# Mutating a nanobody against an archaeal DUF4406 protein

Target, a DUF4406 domain-containing protein from Archaea: MKSVFLAGSRKFFDDIEKSVLVLKNNNINVATAGKWDNTQEDSLESEKSALLRAFKEIDRSDIVYIYAVEGHIGKTVAMEIAYAYARKKELIALHEIEDFSAQALISKVIDISELVEYCK

Starting nanobody, numbered sequentially rather than by an antibody scheme: QVQLVESGGGLVQAGGSLRLSCAASGRLSDVYATGWFRQAPGKEREFVAVVYSSSGITDYAHSVKGRFTISRDNAKNTVYLQMNSLKPEDTAVYYCAVRVVTDSDSSITYWGQGTQVTVSS

Co-folded model of the target and the binder:
């Protein structure tokens, strides 16, 4: 059974949470960057901490799945893709990623239902 | 830029209720979460409740779950915090906050000025 870190822009938070439920309902271990519970002001330190938490969850996962609706990713997701690739994690995306450099690191483009089958 | 105005704070007896309002104005299109936080004297600011913009998914601090309800009125760009069964430990300045996603997938937080809630025994 493969585990998944589900990454994507905060623009897609709602769809990401729905996808987490789909994966969990199919007995797939899934992690995300987490919910808003940090009271600290926006700072370089808080951004660093968030990114390092994502890296830790990536290290614990078999697959990093990029929820790139219409290929959209932000710079933070691009950094997570690069980290995952360096850690030899399987990179799979919802849609072909618009940024050509990020897409070059993706091994498969499949939707959530296909991902469920892939993880079995 | 987003501006936030809280209202509805005040003095209330233990066991009572208050409804806080947070009216938002400015550039709201990239707001993805609106939340309530509070800070009691001598303590760090703490999370109370959040509602996410698209889904309406909500979440609460354990200390308020079952007593507080966050809701929104999209027509008025206003988020509410209904506070029931208030306790003296709920005494704090309550802050509304919004998070906005940037083009780089970072977040920016805008804070209101706060409204005082005092719960007497």
């Amino acid at each position: 059974m493969k585990s998944v870190f589900l990454a994507g822009s905060r623009k897609f938070f709602d769809d990401i949470e729905k996808s987490v439920l789909v994966l969990k309902n199919n007995n797939i271990n899934v992690a995300t960057a987490g919910k808003w519970d940090n009271t600290q002001e926006d700072s370089l330190e808080s951004e660093k901490s968030a990114l390092l938490r994502a890296f830790k969850e990536i290290d614990r996962s078999d697959i990093v799945y990029i929820y790139a609706v219409e290929g959209h990713i932000g710079k933070t997701v691009a950094m997570e893709i690069a980290y995952a690739y360096a850690r030899k994690k399987e990179l799979i995306a919802l849609h072909e990623i618009e940024d050509f450099s990020a897409q070059a690191l993706i091994s498969k483009v499949i939707d959530i239902s296909e991902l469920v089958e892939y993880c079995k | 830029q987003v501006q936030l105005v809280e209202s509805g704070g005040g003095l209330v007896q233990a066991g009572g209720s208050l409804r806080l309002s947070c009216a938002a104005s400015g550039r709201l299109s990239d707001v993805y979460a609106t939340g309530w936080f509070r800070q009691a004297p001598g303590k760090e600011r703490e999370f109370v409740a959040v509602v996410y913009s698209s889904s309406g998914i909500t979440d609460y601090a354990h200390s308020v779950k079952g007593r507080f309800t966050i809701s929104r009125d999209n027509a008025k760009n206003t988020v509410y915090l209904q506070m029931n069964s208030l306790k003296p430990e709920d005494t704090a300045v309550y802050y509304c906050a919004v998070r906005v996603v940037t083009d780089s997938d970072s977040s920016i937080t805008y804070w209101g000025q706060g409204t005082q809630v005092t719960v007497s025994s």

All structures and binding effects described here are model predictions, not experimental measurements.

## Step 1: A33Y

The starting nanobody, our first template, has no reliable placement on the target, so its contacts are unknown. What happens when its CDR1 residue A33 becomes tyrosine?

Prediction: The mutation is computed to be unfavorable, and A33 stays. The variant cannot be placed either, so no contacts explain the result.

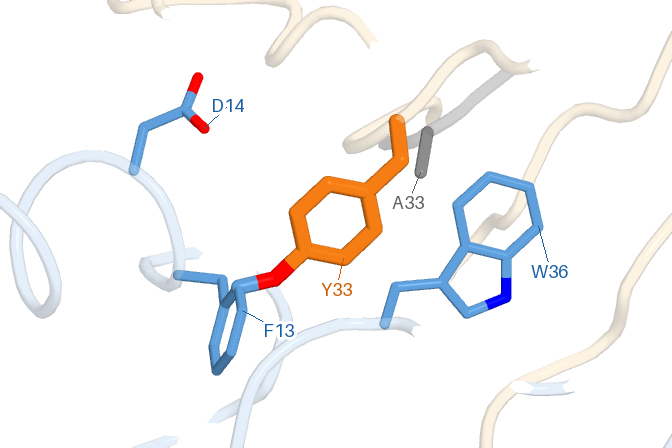
A33Y near target F13, D14 and W36, with the old side chain gray, the new one orange and target residues blue. Dashes in these pictures mark polar contacts in a single prediction; the discussion ignores those that don't recur across predictions.

## Step 2: Y32L and I108Q

Binder Y32 in CDR1 and I108 in CDR3 have no assignable partners. How does making one aliphatic and the other polar work out?

Prediction: The pair is computed to be unfavorable and is dropped. With the pose still uncertain, the cause is unknown.

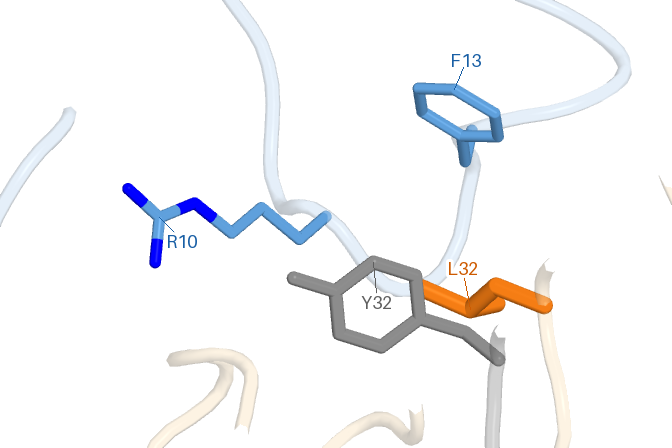
Y32L beside target R10 and F13.

## Step 3: S55Q

The contacts of binder S55, in CDR2, are likewise unknown. What does a longer polar side chain do here?

Prediction: Glutamine is computed to be favorable, and this variant becomes the template. Q55 rests against target D14 and K18, hydrogen-bonds to D15 and K18, and bonds to D14 through its backbone. Its reach probably helps it engage this charged patch.

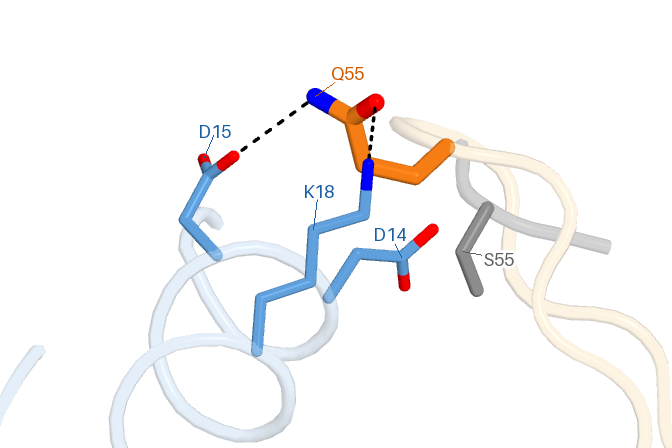
S55Q with target D14, D15 and K18.

## Step 4: Y52S and T109I

Binder Y52 in CDR2 lies against target F13 and D14, while the backbone of CDR3 residue T109 hydrogen-bonds to target D42. How do serine and isoleucine compare?

Prediction: Together they are computed to be unfavorable, so the template stands. The pose becomes unreliable. Serine may cover F13 poorly, though T109I could also be responsible.

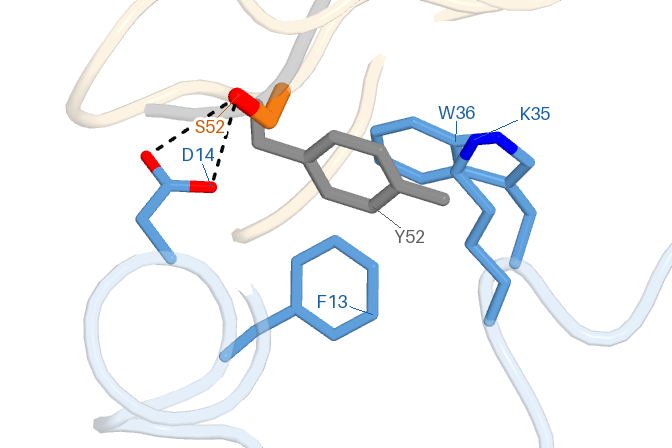
Y52S among target F13, D14, K35 and W36.

## Step 5: I57H, S107H and T109N

Binder I57 in CDR2 touches target D14. In CDR3, S107 hydrogen-bonds to target R10, and the T109 backbone to target D42. What follows from changing all three?

Prediction: The computed effect is unfavorable, and none is kept. No dependable pose remains. The histidine rings may fit poorly, but the mutations cannot be judged separately.

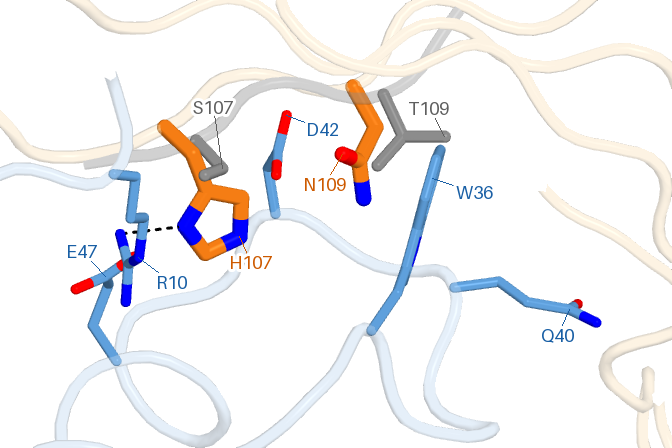
T109N and S107H near target R10, W36 and D42.

## Step 6: Y52P, Q55D and R99K

Binder Y52 contacts target F13 and D14, binder Q55 engages target D14, D15 and K18, and R99 in CDR3 leans on target W36. What do proline, aspartate and lysine bring?

Prediction: The combination is computed to be strongly favorable and becomes the template. P52 keeps the F13 contact, while D55 only grazes D14 and K18. K99 still meets W36, adding a salt bridge to target D37 and a hydrogen bond to target N38.

Elsewhere, binder Y32 gains contact with target F13, binder S54 hydrogen-bonds to target D14, and binder I57 shifts from target D14 to L21. Binder G56 and D59 lose their bonds to target D14 and K35, respectively. Lysine may suit the W36 loop while proline resettles CDR2, but no single mutation can be credited.

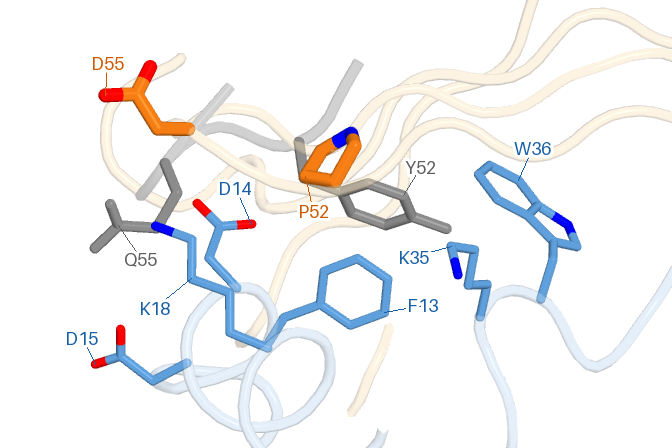
Y52P and Q55D with target F13, D14, D15 and K18.

## Step 7: K99R, V101A and S104D

In CDR3, K99 engages target W36, D37 and N38, V101 sits against target R10 and K11, and S104 brushes target K75. How does this set fare?

Prediction: It is computed to be strongly unfavorable and is discarded. R99 retains W36 but loses D37 and N38, A101 keeps valine's partners, and D104 skims target G74, K75 and T76. Binder D103 gains a salt bridge to target K11, binder D105 trades target H72 for V77, and binder W111 leaves target T39. Losing lysine's polar bonds plausibly contributes.

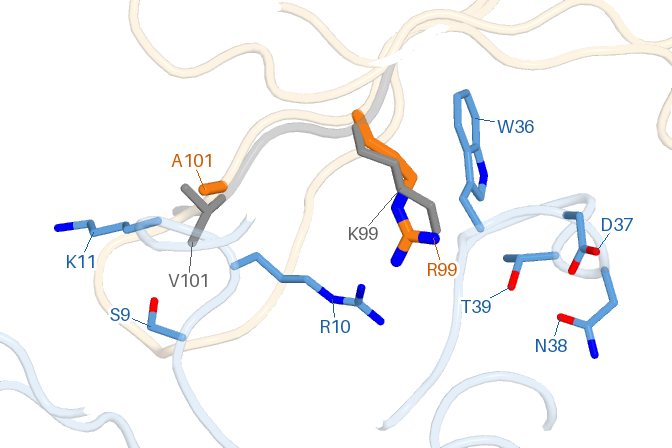
K99R and V101A with target R10, K11, W36, D37 and N38.

## Step 8: G56D, D105Q and T109S

Binder G56 grazes target D14, and binder T109 hydrogen-bonds to target D42. Binder D105 hydrogen-bonds to target S9, H72 and the G74 backbone, and pairs with the charge of K11. What if all three change?

Prediction: A strongly unfavorable effect is computed, leaving the template in place. The pose is uncertain. Neutralizing D105 may weaken its network, and D56 could repel target D14.

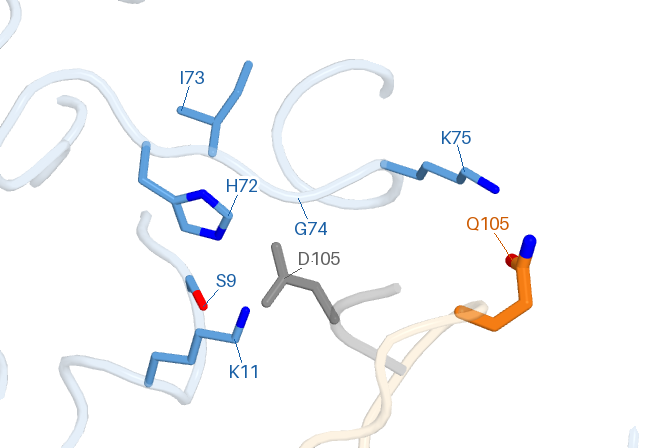
D105Q overlaid on the template's pose, near target S9, K11, H72 and G74.

## Step 9: P52S and S104E

Binder P52 rests on target F13, while binder S104 scarcely reaches target K75. What is expected from serine and glutamate?

Prediction: This pair is computed to be strongly unfavorable and is set aside. It has no trustworthy pose. Both variants carrying S52 have lost ground, suggesting that F13 prefers a nonpolar partner, although neither isolates that mutation.

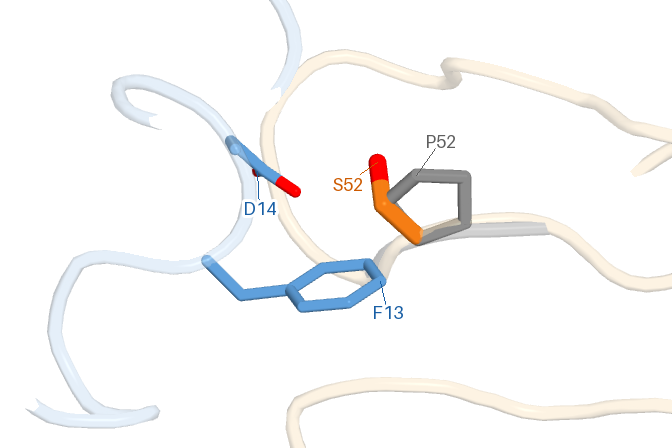
P52S superimposed on the template's pose, beside target F13 and D14.

## Step 10: V98M, D105T and I108N

Binder V98 and I108 lightly touch target W36 and D42, respectively, while binder D105 bonds to target S9, K11, H72 and G74. How does CDR3 take these replacements?

Prediction: They are computed to be strongly unfavorable, and the template is retained. The binder cannot be reliably placed, perhaps because threonine cannot reproduce the carboxylate's bonds.

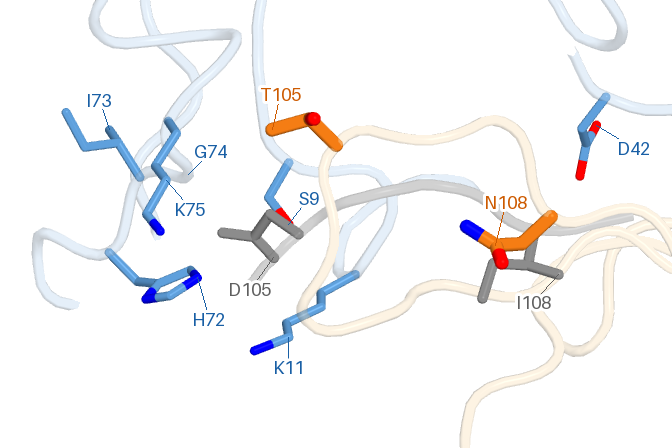
D105T and I108N laid onto the template's pose, with target S9, K11, D42 and H72.

## Step 11: K99P

Binder K99 lies along target W36 and bonds to D37 and N38. What does proline alone do?

Prediction: Proline is computed to be strongly unfavorable, so lysine stays. No convincing pose survives. This mutation isolates position 99, though the cost could come from losing the charged side chain, constraining the backbone, or both.

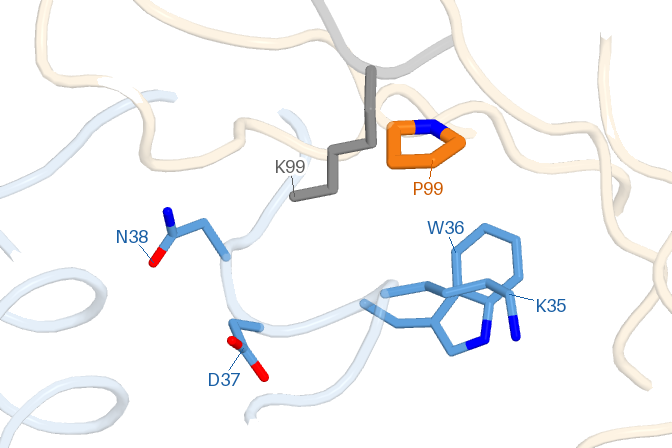
K99P near target W36, D37 and N38.

## Step 12: K99R, S104D and D105G

Binder K99 holds the target's W36 loop, binder S104 brushes target K75, and binder D105 bonds around target S9 and H72. What if arginine returns and the aspartate moves one position earlier?

Prediction: The variant is computed to be strongly unfavorable and is not adopted. Its placement is unresolved. An adjacent acid may be no substitute for D105, but K99R confounds that reading.

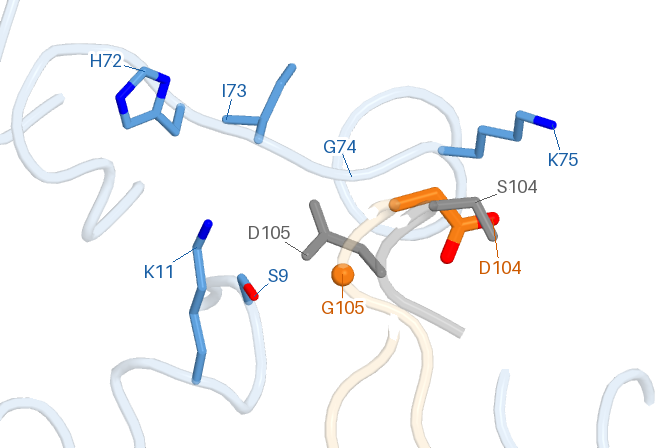
D105G and S104D with target S9, K11, H72 and K75.

## Step 13: G56S, K99I and D105F

Binder G56 skims target D14, while binder K99 and D105 form salt bridges with target D37 and K11, respectively. How do a serine and two hydrophobic residues perform?

Prediction: The computed outcome is strongly unfavorable, and the template holds. The pose is unreliable, plausibly because neither hydrophobic side chain can supply the former polar bonds.

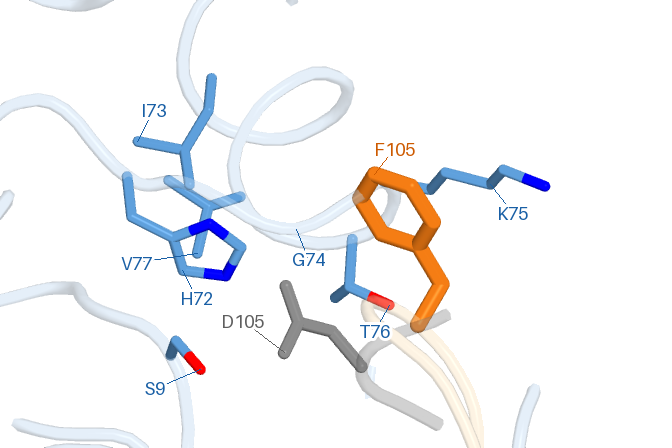
D105F overlaid on the template's pose, near target S9, H72 and G74.

## Step 14: Y32K, G56V and I57L

Binder Y32 nestles against target R10 and F13. In CDR2, G56 grazes target D14 and I57 meets target L21. What comes of these mutations?

Prediction: Taken together, they are computed to be strongly unfavorable and are rejected. No clear pose emerges. K32 may repel R10, and valine may restrict the CDR2 turn.

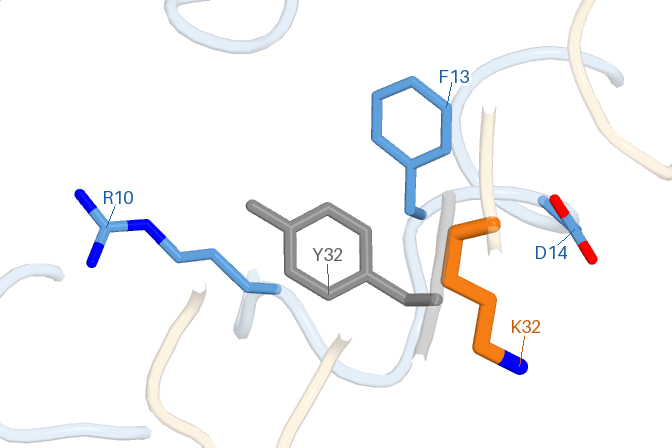
Y32K beside target R10, F13 and D14.

## Step 15: V101D and T109N

Binder V101 lies against target R10 and K11, and binder T109 bonds to target D42 through backbone and side chain. How do an acid and an amide compare?

Prediction: The exchange is computed to be strongly unfavorable, so neither is kept. Placement is uncertain. Despite their positive tips, R10 and K11 may favor nonpolar contact along their stems, and asparagine may miss threonine's bond.

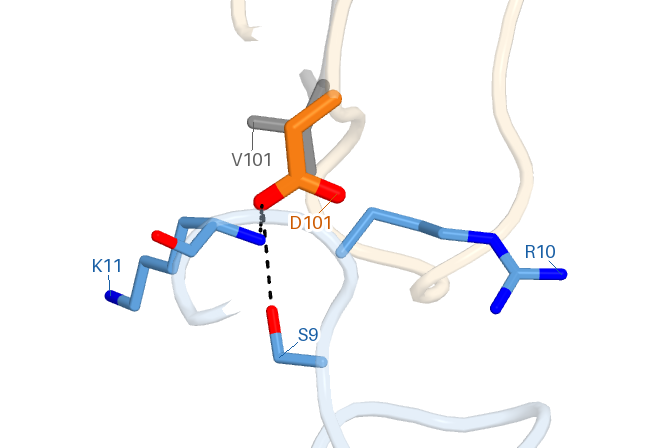
V101D with target S9, R10 and K11.

## Step 16: Y32F, D55M and D103T

Binder Y32 contacts target R10 and F13. Binder D55 only brushes target D14 and K18, as binder D103 does target K11. What does removing the tyrosine hydroxyl and both charges do?

Prediction: This is computed to be strongly unfavorable, and the template is unchanged. Without a reliable pose the cause is unclear, though the acids may attract nearby target lysines.

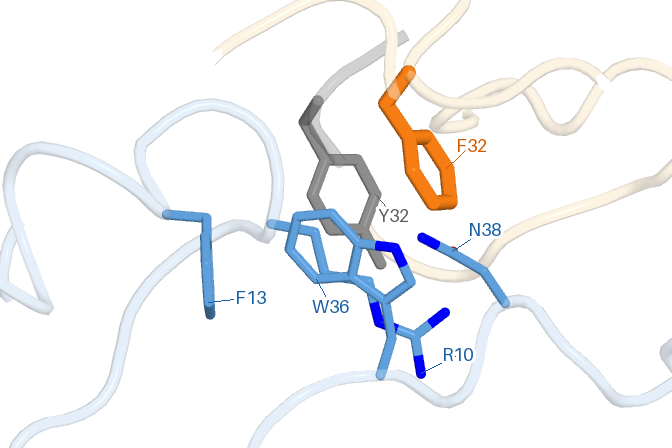
Y32F near target R10, F13 and W36.

## Step 17: A33V and S104E

Binder A33 touches target W36, and binder S104 just reaches target K75. What happens with valine and glutamate?

Prediction: The pair is computed to be favorable and is carried forward. V33 contacts both target F13 and W36, while E104 has no steady partner. The backbone of binder R45 gains a hydrogen bond to target T39, and binder V50 loses W36. Valine plausibly fills a space too small for the tyrosine of step 1, although the templates differ and S104E may contribute.

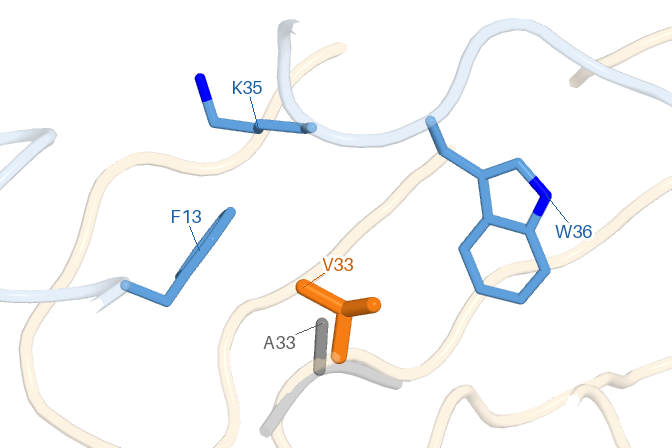
A33V with target F13, K35 and W36.

## What the target wants

The best design comes from step 17: QVQLVESGGGLVQAGGSLRLSCAASGRLSDVYVTGWFRQAPGKEREFVAVVPSSDGITDYAHSVKGRFTISRDNAKNTVYLQMNSLKPEDTAVYYCAVKVVTDEDSSITYWGQGTQVTVSS

It carries A33V, Y52P, S55D, R99K and S104E. It is predicted to be far better than the start, with moderate confidence in its interface.

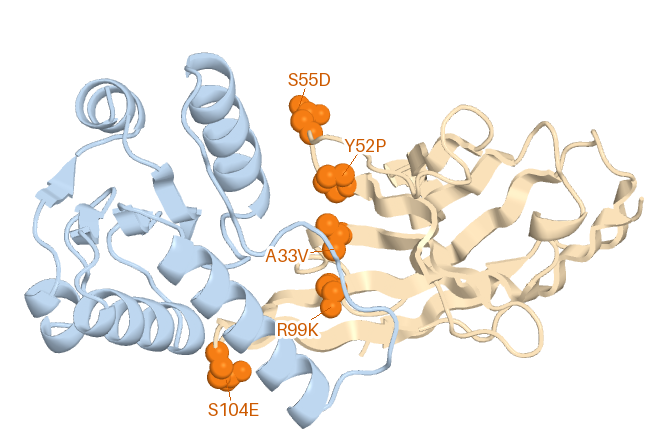
The final complex, with the target pale blue, the binder pale orange and side chains that differ from the start as orange spheres.

The predictions favor compact nonpolar residues at binder positions 33 and 52 against target F13, with V33 also meeting W36. Binder Y32 covers target R10 and F13 and hydrogen-bonds to R10. Aliphatic binder residues V101 and I57 meet the target's R10/K11 pair and L21, respectively.

The favored polar anchors are lysine at binder 99 for target W36 and N38, aspartate at 105 for target S9, H72 and G74, and threonine at 109 for target D42. Binder S54 bonds to target D14, while framework F37, R45 and W111 support the target loop from W36 to E41.

The predictions disfavor proline at binder 99 and, in the starting design, tyrosine at 33. Combined mutations argue more tentatively against serine at 52, larger residues at 56, and replacing binder Y32, K99, V101, D105 or T109.